# A nanobody against Arabidopsis CYP23

The target was the peptidyl-prolyl cis-trans isomerase CYP23 from Arabidopsis thaliana.

Target sequence: LPHEPELGSARVVFQTSYGDIEFGFYPTVAPKTVDHIFKLVRLGGYNTNHFFRVDKGFVAQVADVASGRSAPMNEEQRKEAEKKIVGEFSDVKHVRGTLSMGRYDDPNSAQSSFSMLLGNAPHLDRQYAVFGKVTKGDETLSKLEEVPTRREGIFVMPTERITILSTYYYDTKMESCEEERSVLKRRLQASFVEVERQRMKCFP

Starting nanobody, numbered sequentially along the chain: QLQLVESGGGLVQAGGSLRLSCTASGSSDAMGWFRQGPGKEREFVAVIDWLGPKTYYVDSVKGRFTISRDNAKNTLYLQMNSLKSEDTAVYYCAATGILSPGWRYWGKGTRVTVSS

Backbone model:
Amino acid sequence: LPHEPELGSARVVFQTSYGDIEFGFYPTVAPKTVDHIFKLVRLGGYNTNHFFRVDKGFVAQVADVASGRSAPMNEEQRKEAEKKIVGEFSDVKHVRGTLSMGRYDDPNSAQSSFSMLLGNAPHLDRQYAVFGKVTKGDETLSKLEEVPTRREGIFVMPTERITILSTYYYDTKMESCEEERSVLKRRLQASFVEVERQRMKCFP
Amino acid sequence: QLQLVESGGGLVQAGGSLRLSCTASGSSDAMGWFRQGPGKEREFVAVIDWLGPKTYYVDSVKGRFTISRDNAKNTLYLQMNSLKSEDTAVYYCAATGILSPGWRYWGKGTRVTVSS
């Protein structure tokens, strides 16, 4: 039987007006895609972005950050967002909760849009790069499936914006909050990136 | 990049028929037709996907318009029957992938005028 690949220890949380969605990555399946998406997350690239498409039973799809955010991008975000990522196709199946990369007709044209699967979609298998899965917040996905929508061709789109209000990330292999307390004494030497890592690790 | 060229537009009387064509330089997962009437925003008309040949139509054209394709010629068609004056618009061919973040490729359009 097809096995579920090993899930990495990094977790990302999208906080939406309908609730939180948490996901993890498959770094052995789609290493370049995972590195790219996680880098965008660490840069705050998905903050103020949105789900432009919610097709019940199929996908909830996040817009490209280059055009889908309400806040402007800084230079680091823009540089990462414009990269095109090679198609990392695999035998991992498209089932509810999987994360699959958006792309155009060129299989190596993925940038920052991706979908969370809301059901089985075998017609996408080996055609689109699966790179992770939802680990918490299936109830949020169910709420998204019930929002009012309109159809524009193949795109079933919410009539009201479903904004990603804020994002954070953590690592499941990090120790307890007491480790966080001991690290706070090093704040004077922390870079911006290290401060963000410390803030995210104290969550159960 | 994928190129899309529409043809077949023209002047037709209400109740008449017209067939639009769109020739593509390559294949895509989904192709469709949009239209923009005078002073209006561009609106979706019809789409056909390639993977599970499903078609979708805006309600105002259901039963009157038929979308189809010829894979050998990379050509998309829109058969428009029982035309009405409100169908007057520039019709655009468009193409995209099923998990694409949007409609990427557009033709320059072909004008359809329906006279009463």
């Amino acid at each position: 039987l097809p096995h579920e690949p090993e899930l990495g220890s990094a977790r990302v949380v999208f906080q939406t007006s309908y609730g939180d969605i948490e996901f993890g990555f498959y770094p052995t399946v789609a290493p370049k895609t995972v590195d790219h998406i996680f880098k965008l997350v660490r840069l705050g690239g998905y903050n103020t972005n949105h789900f432009f498409r919610v097709d019940k039973g199929f996908v909830a799809q996040v817009a490209d950050v280059a055009s889908g955010r309400s806040a402007p991008m800084n230079e680091e975000q823009r540089k990462e967002a414009e990269k095109k990522i090679v198609g990392e196709f695999s035998d991992v199946k498209h089932v509810r909760g999987t994360l699959s990369m958006g792309r155009y007709d060129d299989p190596n044209s993925a940038q920052s849009s991706f979908s969370m699967l809301l059901g089985n979609a075998p017609h996408l298998d080996r055609q689109y790069a699966v790179f992770g899965k939802v680990t918490k917040g299936d109830e949020t996905l169910s709420k998204l499936e019930e929002v009012p929508t309109r159809r524009e061709g193949i795109f079933v789109m919410p009539t009201e914006r479903i904004t990603i209000l804020s994002t954070y990330y953590y690592d499941t292999k990090m120790e307890s909050c007491e480790e966080e307390r001991s690290v706070l004494k090093r704040r004077l030497q922390a870079s911006f990136v290290e401060v963000e890592r410390q803030r995210m690790k104290c969550f159960p | 990049q994928l190129q899309l060229v529409e043809s077949g537009g023209g002047l037709v009387q209400a109740g008449g028929s017209l067939r639009l064509s769109c020739t593509a330089s390559g294949s895509s997962d989904a192709m469709g037709w949009f239209r923009q009437g005078p002073g209006k925003e561009r609106e979706f008309v019809a789409v056909i996907d390639w993977l599970g040949p499903k078609t979708y139509y805006v309600d105002s054209v259901k039963g009157r318009f038929t979308i189809s394709r010829d894979n050998a010629k990379n050509t998309l068609y829109l058969q428009m029957n029982s035309l009405k004056s409100e169908d007057t618009a520039v019709y655009y061919c468009a193409a995209t992938g099923i998990l694409s973040p949007g409609w990427r490729y557009w033709g320059k359009g072909t004008r359809v005028t329906v006279s009463s």

All structures and effects on binding described here were computed predictions, not laboratory measurements.

## The binder's CDR3 loop beside target Tyr104

The first variant, G97A+G102R, replaced two binder glycines: Gly97 had only grazed target Tyr128 and Ile154, and Gly102 target Tyr104 and Phe155. Predicted binding was stronger, and this variant became the baseline, the design on which further substitutions were made. Both new side chains rested against target Tyr104. Added contact or a stiffer loop may have helped, but neither substitution could be credited alone.

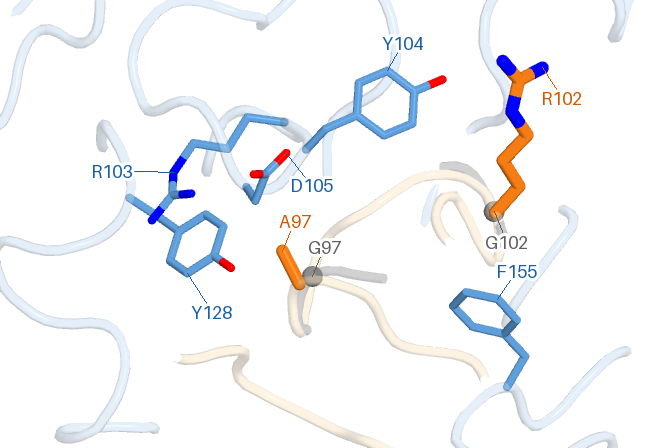
G97A+G102R near target Tyr104, Tyr128 and Phe155, with old side chains gray, new ones orange and target residues blue. Only one of the repeated predictions is pictured each time, with dashes for its possible hydrogen bonds; some don't hold up in repeat predictions, and the text doesn't count them.

A97H enlarged the alanine lying against target Tyr104. The variant scored below the baseline and was dropped. His97 reached target Asp105 as well as Tyr104, but binder Ile98 and Ser100 lost backbone hydrogen bonds to target Tyr128 and Arg103, respectively. The ring probably pushed the loop out of position.

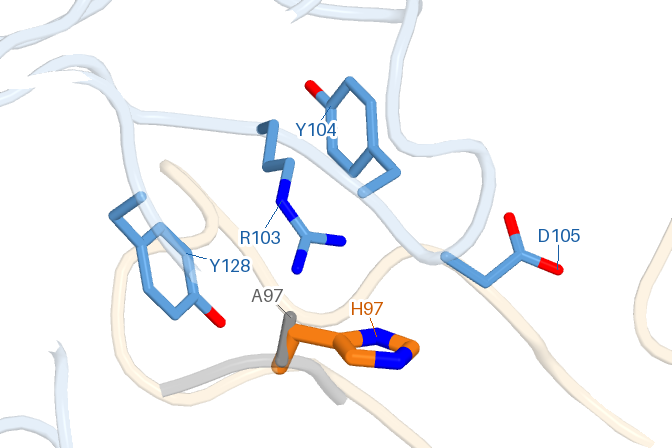
A97H among target Arg103, Tyr104, Asp105 and Tyr128.

## The binder's CDR1 loop

A30L lengthened a side chain that sat against target Ile154. Predicted binding was much weaker, so Ala30 stayed. Leu30 lost that contact and merely brushed target Phe155, while binder Phe44 and Val47 parted from target Glu152 and Gly153. Leucine seemed too bulky for the space.

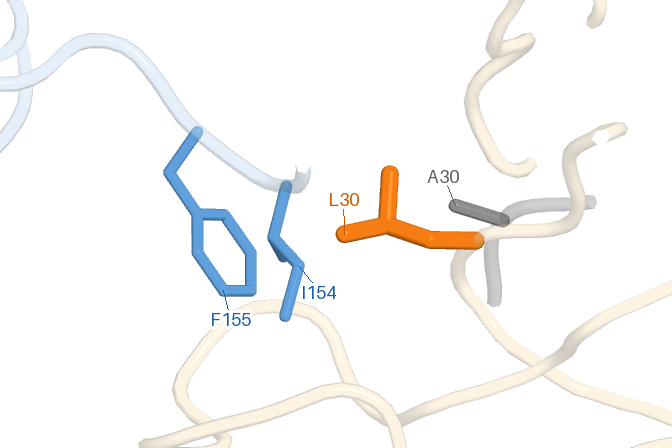
A30L beside target Ile154 and Phe155.

D29E extended an aspartate that hydrogen-bonded to target Tyr128. The modelled interaction got stronger, and the substitution joined the baseline. Glu29 kept the bond, lay against the tyrosine and formed a salt bridge with target Arg103. The extra methylene probably let the same negative charge reach a new partner.

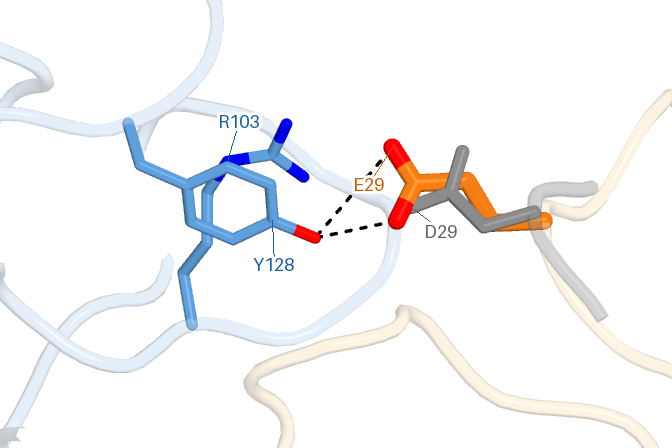
D29E with target Arg103 and Tyr128.

## CDR3 in and around the target's hydrophobic pocket

I98R+L99W changed two central residues. Binder Ile98 had touched target Phe58, and Leu99 had nestled among target Phe58, Val59, Leu124 and Tyr128; both also made backbone hydrogen bonds. Predicted binding was greatly reduced, and the pair was discarded. The nanobody could no longer be placed reliably, so no contacts explained the loss. Charge or bulk in a hydrophobic site was a plausible cause.

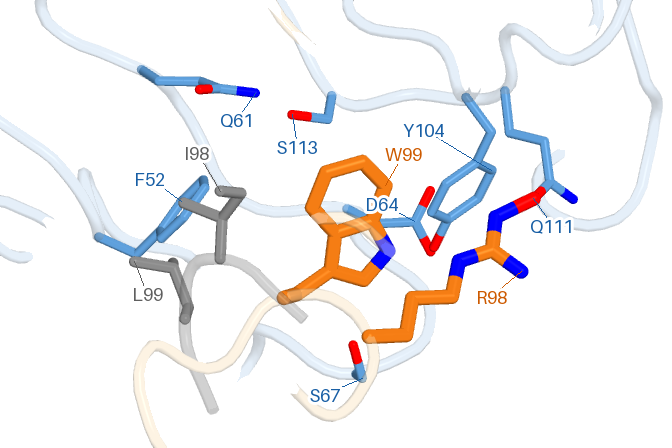
I98R+L99W, with the old binder laid onto the new pose, near target Phe52, Gln61, Asp64 and Tyr104.

R102L removed an arginine that leaned on target Tyr104 and hydrogen-bonded to it. Predicted binding was essentially unchanged, and the baseline kept Arg102. Leu102 still touched the tyrosine without the hydrogen bond, suggesting that this bond contributed little.

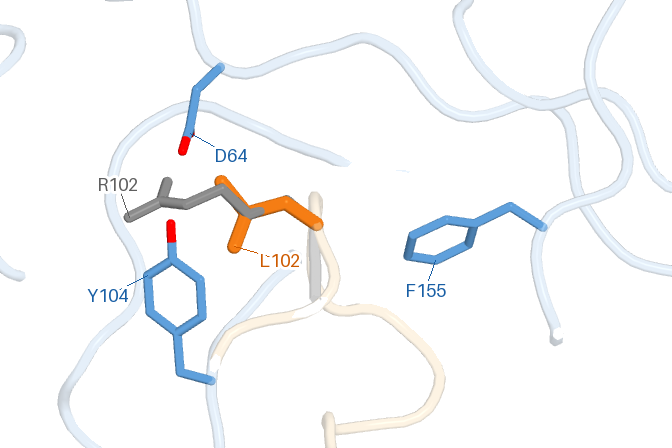
R102L near target Asp64, Tyr104 and Phe155.

L99H put a polar ring where leucine had met target Phe58, Val59, Leu124 and Tyr128. It was predicted to be harmful and was not kept. His99 left the first two of these and made hydrogen bonds to target Ser115 and the backbones of target Met101 and Arg103, while binder Glu29 lost its salt bridge. The new bonds apparently did not repay those losses and the cost of burying a polar group.

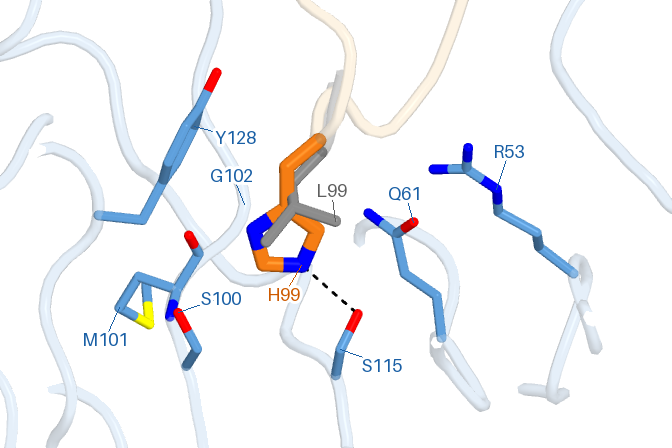
L99H among target Met101, Gly102, Ser115 and Tyr128.

R104E reversed the charge of a binder residue resting on target Tyr104. The variant scored slightly above the baseline and replaced it. Glu104 held that contact and added a hydrogen bond to the backbone of target Asp105, while binder Leu99 gained a backbone-to-backbone bond with target Arg103. Either bond might account for the small gain.

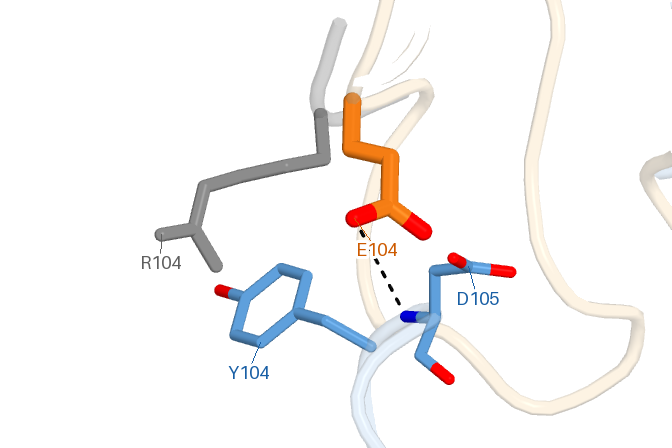
R104E beside target Tyr104 and Asp105.

P101N exchanged a proline in contact with target Asp64, Tyr104 and Ser113. This was predicted to be harmless but offered no gain, so Pro101 remained. Asn101 touched target Phe52 and Tyr104 and hydrogen-bonded to target Asp64 and Tyr104. These polar contacts may have offset the loss of proline's rigidity.

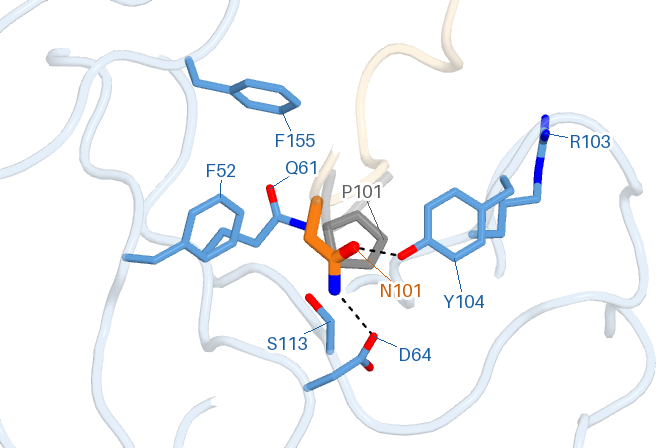
P101N among target Phe52, Asp64, Tyr104 and Ser113.

R102K altered an arginine that by now formed a salt bridge with target Asp64 besides its contacts with target Tyr104. The variant scored level with the baseline and was set aside. Lys102 lay against the tyrosine with neither salt bridge nor hydrogen bond. As with leucine, simple contact with the ring appeared sufficient.

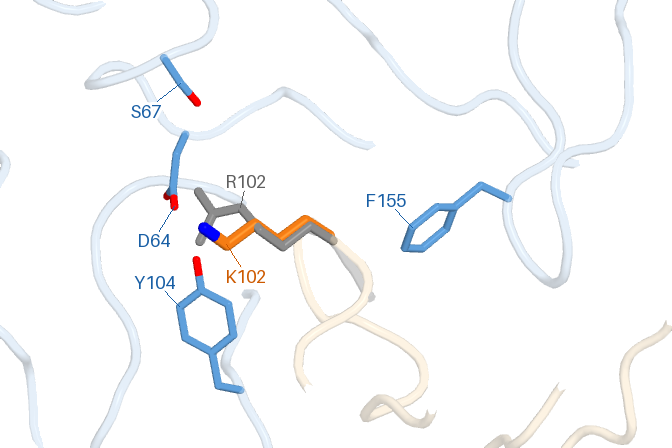
R102K near target Asp64, Ser67 and Tyr104.

## The flanks at target His123, Arg103 and Arg151

L51H replaced a binder leucine that touched target His123. The modelled interaction stayed about the same, and Leu51 was retained. His51 met the same partner, suggesting a tolerant position. Binder Glu29 lost its salt bridge without evident cost, a reason not to overrate that single contact.

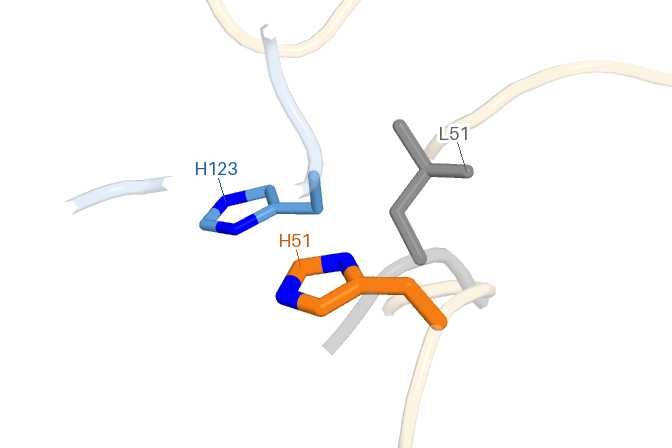
L51H beside target His123.

E29Y+Y56D changed binder Glu29, which engaged target Arg103 and Tyr128, and binder Tyr56, which lay along target Arg151. Predicted binding was far weaker, and neither substitution was kept. Asp56 gained a salt bridge to that arginine, but Tyr29 abandoned both partners for target Asp105, and binder Leu99 lost its backbone bond to target Arg103. Those losses may have dominated, although the two substitutions were not tested separately.

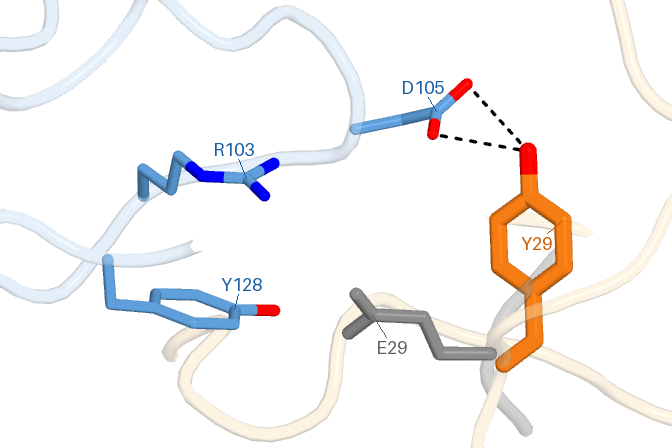
E29Y with target Arg103, Asp105 and Tyr128.

## Side-chain size at the pocket and the target's Ile154 loop

L99F+W103L enlarged the binder's pocket leucine and shrank a tryptophan that covered target Gly153, Ile154 and Phe155. The modelled interaction got weaker, leaving the baseline in place. Phe99 kept leucine's hydrophobic partners and added target Ser100 and Ser115, whereas Leu103 only skimmed target Phe155. Losing the broad tryptophan surface was a likely cause, though crowding in the pocket could not be excluded.

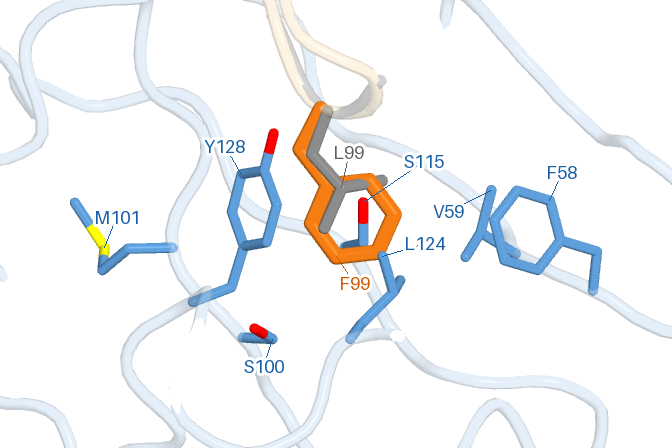
L99F among target Phe58, Val59, Leu124 and Tyr128.

S100A removed the hydroxyl from a binder serine that touched target Tyr104 and shared a backbone hydrogen bond with target Arg103. Predicted binding was slightly improved, and Ala100 entered the baseline. Its contacts were the same as serine's, so they did not explain the gain.

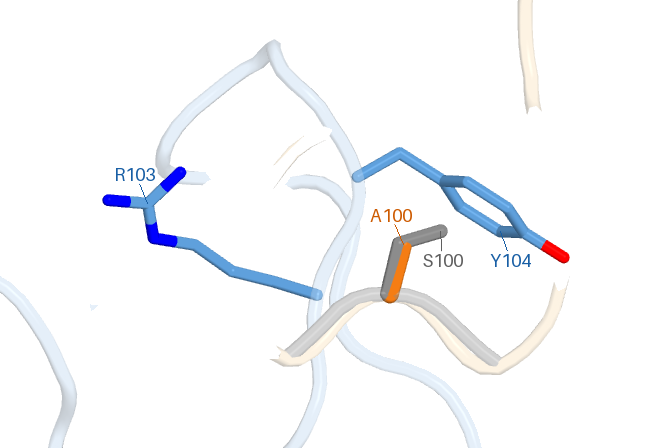
S100A beside target Arg103 and Tyr104.

A30V+L51I introduced beta-branched side chains where binder Ala30 met target Ile154 and binder Leu51 met target His123. Predicted binding was about unchanged, and the pair was not adopted. Both residues kept their partners while nearby contacts shifted. Valine seemed small enough to fit, at least alongside Ile51.

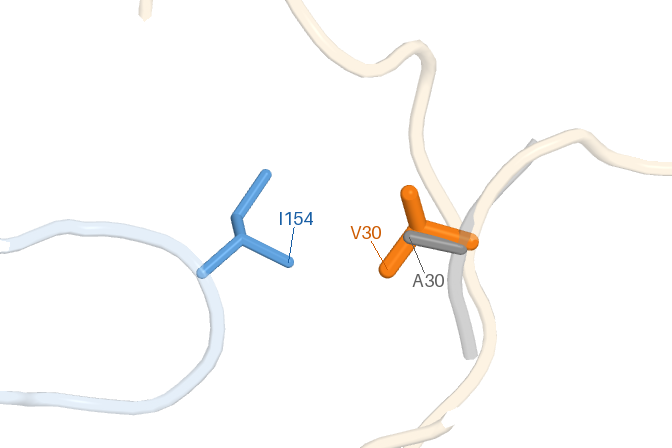
A30V next to target Ile154.

A30M placed a long, flexible side chain at the same alanine facing target Ile154. It scored below the baseline, which kept Ala30. Met30 still touched the isoleucine, but binder Thr96 no longer did, and binder Phe44 lost target Arg151. Together with leucine and valine, this pointed to a size limit at position 30.

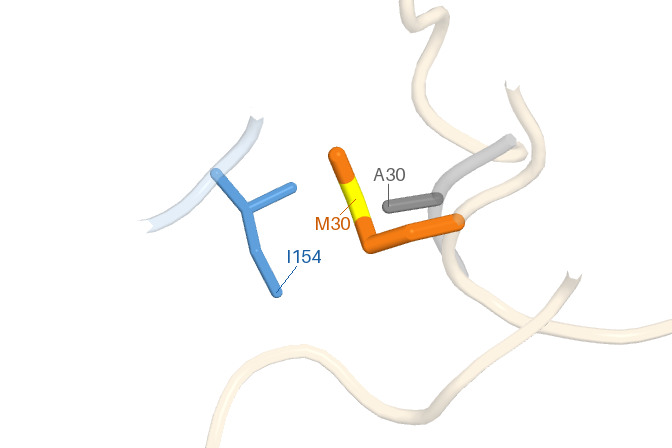
A30M next to target Ile154.

A100F added an aromatic ring to the alanine lying against target Tyr104 and backbone-bonded to target Arg103. It was predicted to be very harmful and was rejected. The binding arrangement became too uncertain to read contacts from. Since serine and alanine both fitted, the ring probably lacked room.

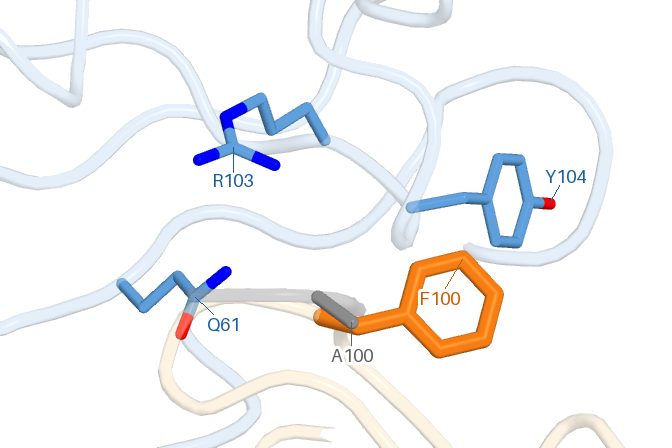
A100F near target Gln61, Arg103 and Tyr104.

## The whole interface

The best design carried D29E+G97A+S100A+G102R+R104E. Its predicted binding was far stronger than that of the starting nanobody, and its interface was modelled with confidence.

Final sequence: QLQLVESGGGLVQAGGSLRLSCTASGSSEAMGWFRQGPGKEREFVAVIDWLGPKTYYVDSVKGRFTISRDNAKNTLYLQMNSLKSEDTAVYYCAATAILAPRWEYWGKGTRVTVSS

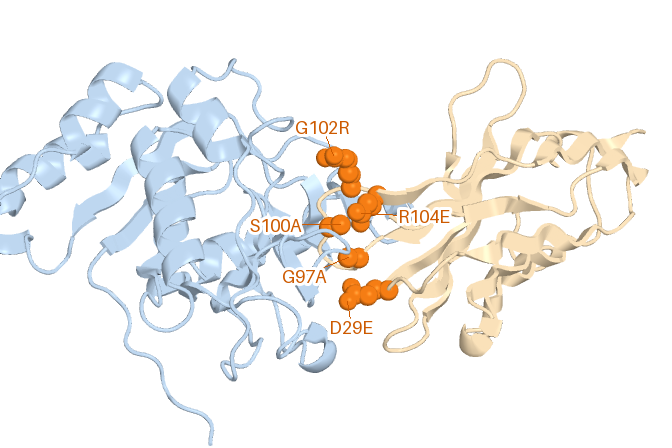
The final complex, with the target pale blue, the binder pale orange and side chains that differ from the start as orange spheres.

The predictions favored a binder whose CDR3 combined hydrophobic fit with backbone hydrogen bonds. Binder Leu99 occupied the pocket of target Phe58, Val59, Leu124 and Tyr128, with binder Ile98 alongside, while the backbone of binder residues 98 to 100 bonded to target Arg53, Gln61, Arg103 and Tyr128. Against target Tyr104, they favored alanine at binder positions 97 and 100 and, slightly, glutamate at 104. On the flanks, they favored binder Glu29 toward target Arg103 and Tyr128, a small residue at 30 against target Ile154, and probably the broad ring of binder Trp103 over the same target loop.

Binder positions 51, 101 and 102 tolerated the alternatives tried. The changes predicted to be worth avoiding were bulk at 30, 97 or 100, histidine at 99, and the pairs I98R+L99W, E29Y+Y56D and L99F+W103L.